# Side-chain swaps in a nanobody against a MoaD/ThiS family protein

Our target is a MoaD/ThiS family protein from Litoribacter.

Target sequence: MEIILNNTPKSLPQYEQISAAELVSVTFPNNGKGIALAIENQVIPRNKWTETIIRDSAKVVVFKATQGG

Starting nanobody, numbered sequentially along the chain: QVQLVESGGGSVQAGGSLRLSCAASGNTGSVNSYGWFRQGPGKEREGVASILVKFGRAYYTDSVKGRFTISQDNAKNTIYLQMNSLKPEDTAMYFCAGFIYDLLSDNPKGYTSYWGRGTQVTVSS

Backbone model:
């Protein structure tokens, strides 16, 4: 499938859909510690990542939570 | 470096079964997904099945759902593809692949892939 990640098309050739938790685990080595996730302009709380399904052409934004370092 | 070696290919009658194996070696700790791909005569390479190492969740292309099963054996560092109810259209070179996704890099694909040499599967009618 293809998604729009931070306004850039990215290819996931092995998947037709994945959970937000799965996307984060393949994207970040620390299970997304210190990051926030939004899908279709809706912030997804970390405790919802496992049940949230990302489909083809989804608009996904990942960004660091502001913490001062 | 990740090295992938497929085995278990061969010739079989339609309706038969084969089990492919993929032995992974080298720097496998960075691999977050394995998959099987195939390329038939005169066709583009297509994904068949994949598995997420951390979650163990399997994904299949529609043409093989219910017939093929991907699995992993962490003790042997080996990925399997059980192929049942084989059809002549399943005839292809089957490749094991390992993926390291890095979707936030400047790499336009967002991943690095490693590939085996392939194993031939031929299904006769």

Every structure and outcome here is computed, with each swap's effect inferred from a predicted interface rather than measured.

## Trial 1

The starting nanobody is our template, and we begin with F55W and L103D. F55, in CDR2, rests on the target helix at A21, E22 and S25. L103, in CDR3, touches target L5 and makes a backbone hydrogen bond to target K10.

The modelled interaction gets much weaker, with no reliable pose. Tryptophan may crowd the helix, or aspartate may put a charge against a greasy surface; we can't separate the two.

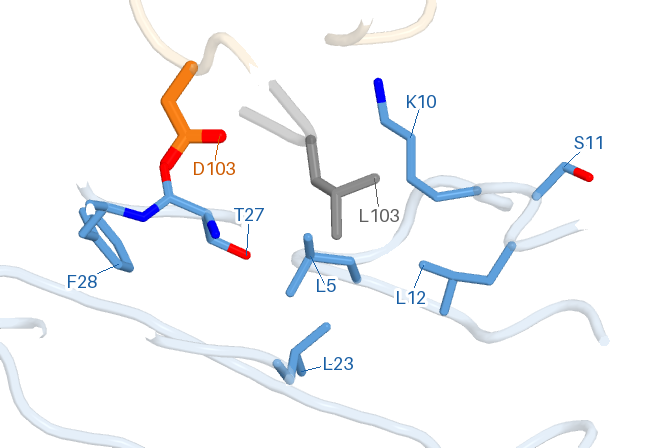
L103D is laid onto the earlier pose near target L5 and K10, with the old side chain gray, the new one orange and the target blue. Here and below, any dashes link polar atoms that lie close in one sampled model; the text goes by what most predictions agree on, which may be fewer bonds.

## Trial 2

Next comes L104S. This CDR3 leucine lies against target L5, T27, F28 and V62.

Here the modelled interaction weakens, and the binder's placement becomes uncertain. In this template, leucine probably supplies hydrophobic cover that a small, polar serine cannot.

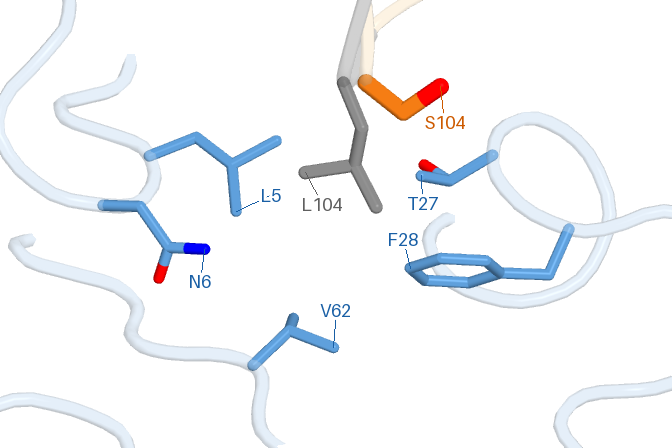
L104S is shown with target L5, T27, F28 and V62.

## Trial 3

Now we pair S33T with F99Y. S33, in CDR1, hydrogen-bonds to Q14 and Y15 in a target loop, while CDR3's F99 leans on target P13 and Q14.

The result is a weaker modelled interaction and no dependable pose. The additions are small, a methyl and a hydroxyl, so space around this loop may be tight.

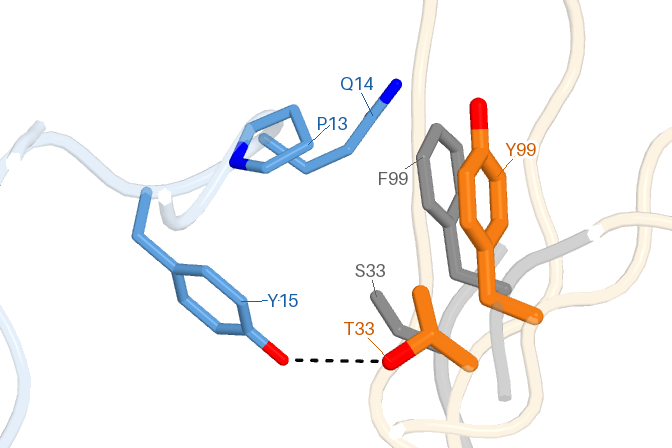
S33T and F99Y appear beside target P13, Q14 and Y15.

## Trial 4

G35I puts a branched side chain on a CDR1 glycine that only grazes target Q14.

The modelled interaction gets weaker, and the complex no longer settles convincingly. Glycine may leave room that target Q14 or neighbouring binder side chains need.

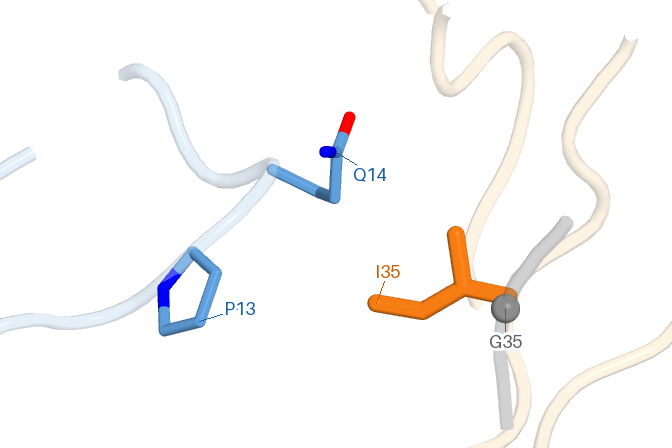
G35I is drawn with target P13 and Q14.

## Trial 5

Take L52D and Y101F together. CDR2's L52 contacts target Y15 and E22. CDR3's Y101 spreads over target L12, P13, Y15 and V26 and hydrogen-bonds to Q14.

This pair weakens the modelled interaction, leaving no trustworthy geometry. Aspartate could repel target E22, and phenylalanine lacks tyrosine's hydrogen-bonding hydroxyl. Either could be responsible.

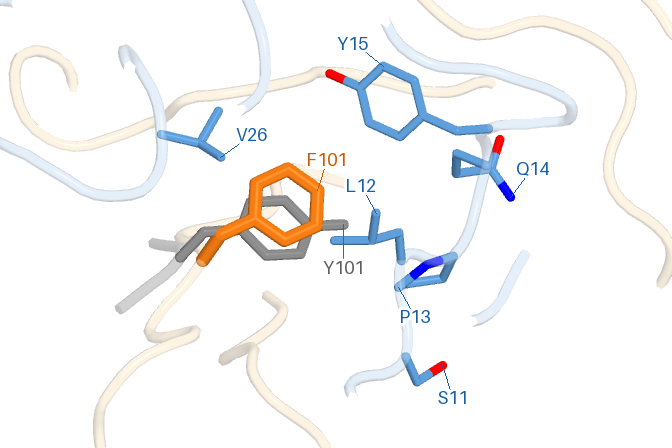
Y101F is shown among target L12, P13, Q14, Y15 and V26.

## Trial 6

Toward the end of CDR3, we try Y111L. The tyrosine sits against target P13.

We get a weaker modelled interaction, without a credible pose. Aromatic rings stack well on proline, and leucine probably can't replace that flat face.

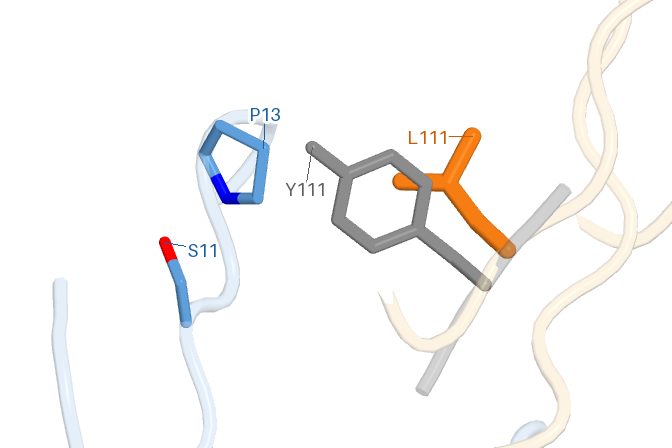
Y111L appears next to target S11 and P13.

## Trial 7

In CDR2, we combine I51V and L52F. I51 has no consistent contact with the target, while L52 touches target Y15 and E22.

The modelled interaction gets stronger, and this becomes the template. F52 keeps leucine's partners and adds target I18 and V26; V51 just brushes target Y15. Nearby, binder Y59 moves its hydrogen bond from target E22 to E16, and binder Y101 settles against target Q14. The ring plausibly fills the space between loop and helix better, though neither swap is tested alone.

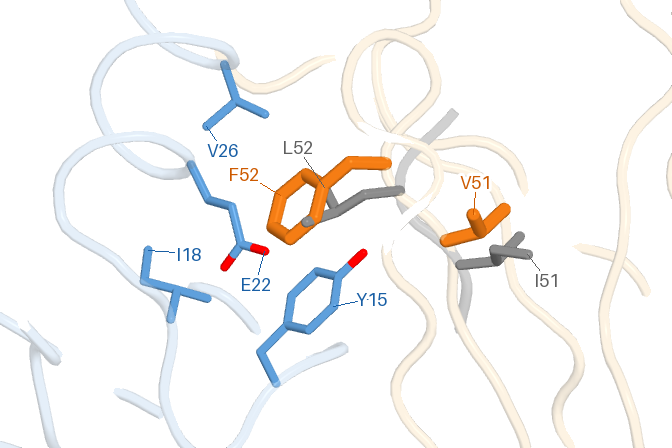
L52F and I51V are shown with target Y15, I18, E22 and V26.

## Trial 8

On this template we make F55S and N107T. F55 covers target A21, E22 and S25, and CDR3's N107 has a backbone hydrogen bond with target K10.

The modelled interaction weakens sharply, and the pose is unresolved. Serine likely leaves the helix uncovered, while branched threonine could disturb CDR3's shape.

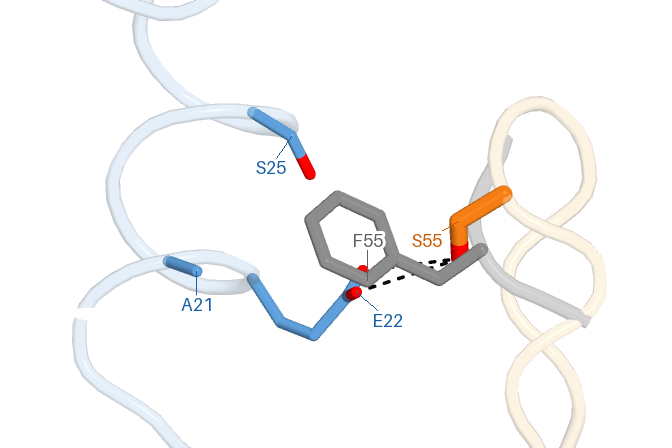
F55S is drawn against target A21, E22 and S25.

## Trial 9

Here F52L restores the original leucine, alongside Y101T. F52 touches target Y15, I18, E22 and V26. Y101 contacts target L12, P13 and V26, and both touches and hydrogen-bonds to Q14.

A much weaker modelled interaction follows, with no reliable placement. Removing both rings probably hollows out the middle of the interface, though we can't apportion the loss.

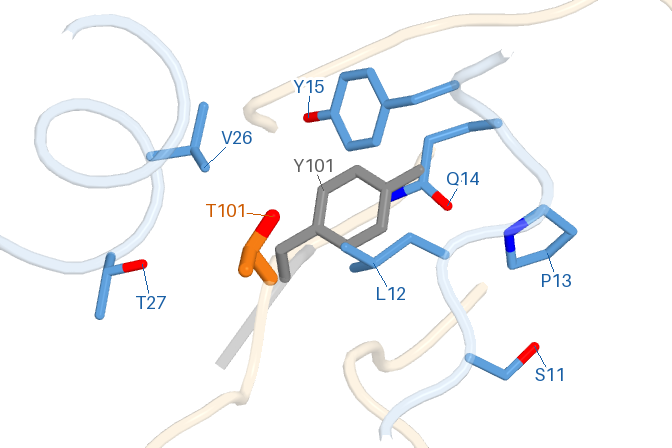
Y101T is shown with target L12, P13, Q14 and V26.

## Trial 10

Now S33T comes by itself, replacing the serine that hydrogen-bonds to target Q14 and Y15.

The modelled interaction gets far weaker, and no pose is convincing. Threonine keeps the hydroxyl, so its extra methyl may crowd the site or turn that hydroxyl away. This swap could also account for trial 3, leaving F99Y's own effect unknown.

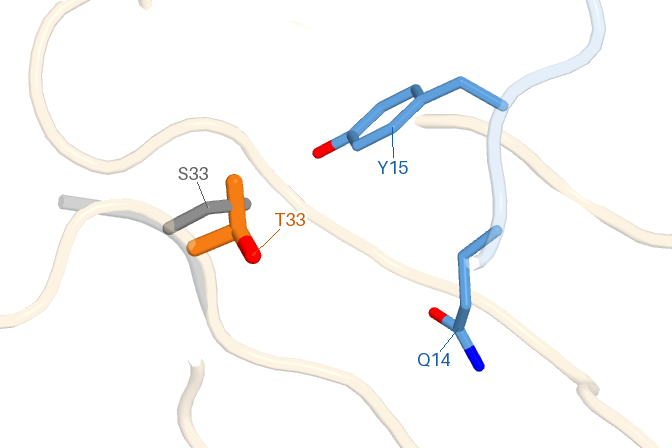
S33T appears beside target Q14 and Y15.

## Trial 11

Next are R57K and Y59F, both in CDR2. R57 forms a salt bridge with target E22. Y59 lies against target Y15 and E16, hydrogen-bonding to the latter.

Together they weaken the modelled interaction greatly, leaving the pose in doubt. Lysine keeps the charge but has a shorter reach, and phenylalanine keeps the ring but loses the hydroxyl. Either may loosen the hold on these glutamates.

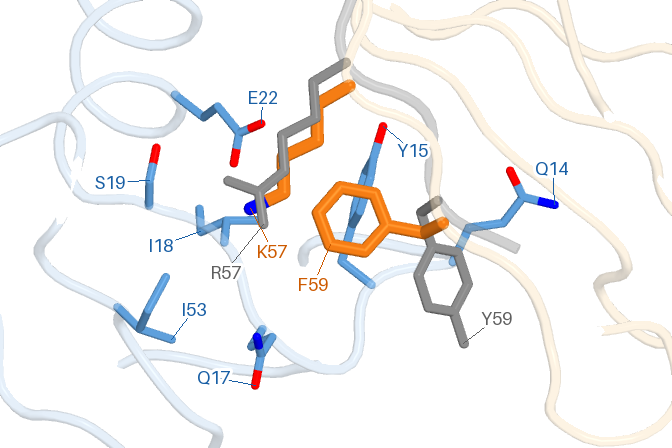
Y59F and R57K are shown near target Y15, I18 and E22.

## Trial 12

With N107Y, we enlarge the asparagine that meets target K10 through a backbone hydrogen bond.

The modelled interaction becomes much weaker, with no dependable pose. That contact alone doesn't explain it. Perhaps asparagine supports a CDR3 turn that other side chains upset, which would also fit trial 8.

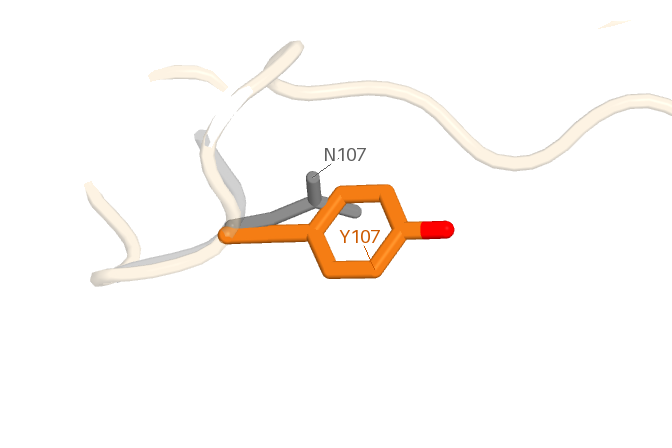
N107Y is shown with no target residue close enough to draw.

## Trial 13

Y59D replaces the tyrosine that rests on target Y15 and hydrogen-bonds to target E16.

We see a far weaker modelled interaction and an uncertain placement. Aspartate gives up the ring and brings negative charge near target E16 and E22, probably a poor match on both counts.

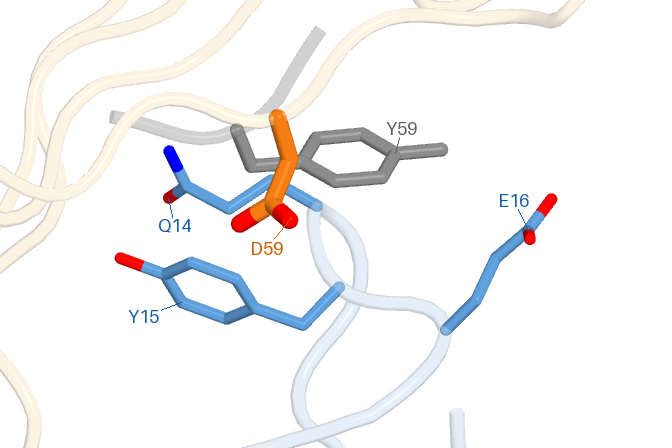
Y59D is drawn with target Q14, Y15 and E16.

## Trial 14

Y111W offers a larger ring where tyrosine now touches target S11 and P13.

The modelled interaction weakens substantially, and no clear pose emerges. Since leucine also fares poorly here, the site seems to suit tyrosine's particular size and shape, or perhaps its hydroxyl.

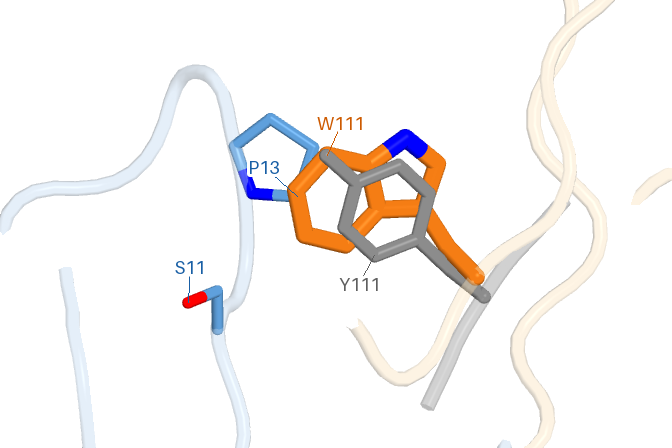
Y111W appears against target S11 and P13.

## Trial 15

We turn to L103F. The leucine contacts target L5 and makes a backbone hydrogen bond to target K10.

This swap strengthens the modelled interaction and joins the template. F103 touches target L5, K10, L12, L23 and V26, apparently filling a largely hydrophobic groove between strands and helix. That would also fit the poor showing of the pair containing L103D. Meanwhile, binder L104 loses touch with target L5, and binder Y59 shifts from target E16 toward Q17 and E22.

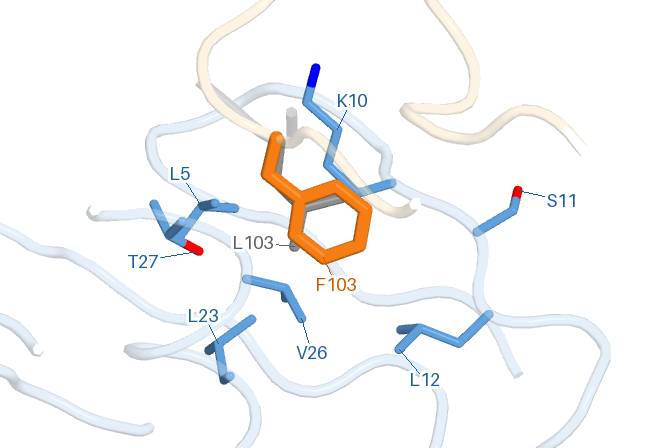
L103F is shown among target L5, K10, L12, L23 and V26.

## Trial 16

We try L104S on the current template, where the leucine touches target T27 and F28.

The modelled interaction gets stronger, so we carry the serine forward. It only skims target V26 and T27, which doesn't itself explain the gain. Remember that the same swap weakens the modelled interaction in trial 2. With F103 now covering target L5, leucine may be redundant, and a smaller neighbour may let the ring settle. The templates also differ in CDR2, so that remains an inference.

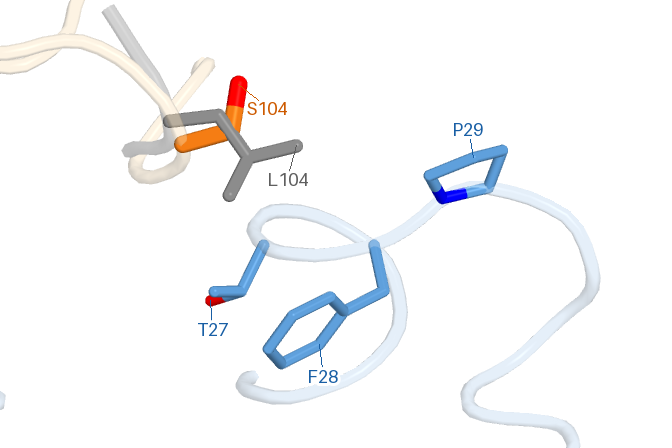
L104S is drawn near target T27, F28 and P29.

## Trial 17

P108I replaces a CDR3 proline that lightly brushes target P9.

The modelled interaction gets far weaker, although isoleucine still grazes target P9 and now K10. These contacts don't account for the drop. Proline's rigidity may help hold CDR3 in shape.

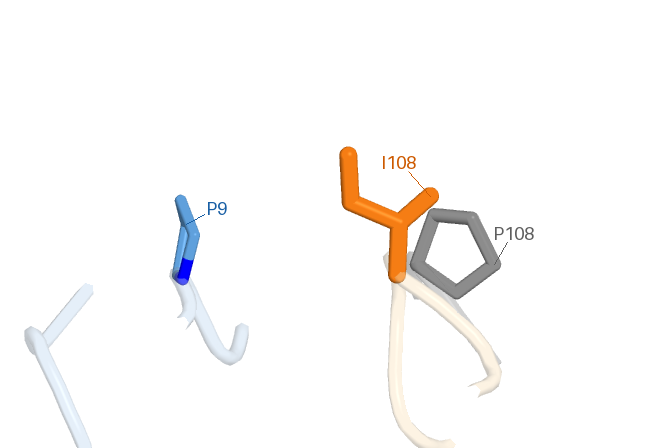
P108I appears beside target P9.

## What this target wants

The best design carries I51V, L52F, L103F and L104S. Its predicted interface is confident, and its modelled interaction is far stronger than the starting nanobody's.

Final sequence: QVQLVESGGGSVQAGGSLRLSCAASGNTGSVNSYGWFRQGPGKEREGVASVFVKFGRAYYTDSVKGRFTISQDNAKNTIYLQMNSLKPEDTAMYFCAGFIYDFSSDNPKGYTSYWGRGTQVTVSS

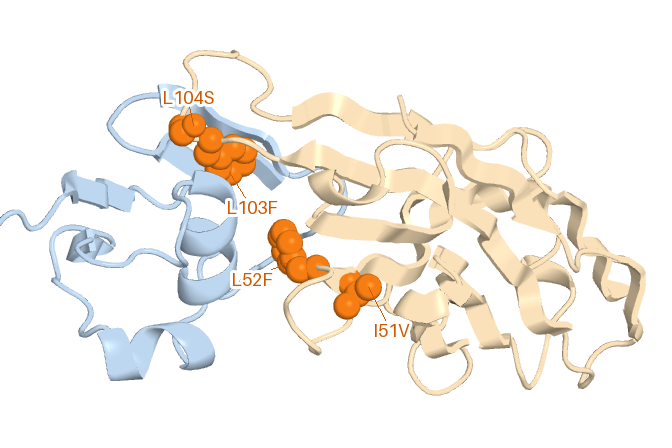
The final complex shows the target in pale blue and the binder in pale orange, with side chains changed from the start as orange spheres.

The predictions favor aromatic rings on the target's hydrophobic surfaces. Binder F103 lies between strands and helix, F52 spans target Y15, I18 and V26, and F55 covers the helix. Binder F99, Y101 and Y111 gather around target P13. The evidence is most direct for F103 and Y111, since the others change only in pairs.

Around target Q14 and Y15, the predictions favor a close fit, with serine at binder position 33 and glycine at 35. Near target E16 and E22, they favor keeping binder R57's salt bridge and Y59's ring and hydroxyl, and avoiding added negative charge.

In CDR3, the predictions favor retaining N107 and P108, beside the backbone hydrogen bonds to target K10 and S11. They argue against assuming that a similar side chain will do, or that a bigger one will do better. And they favor choosing neighbours together: binder position 104 prefers leucine in the starting nanobody, but serine in the template that carries F103.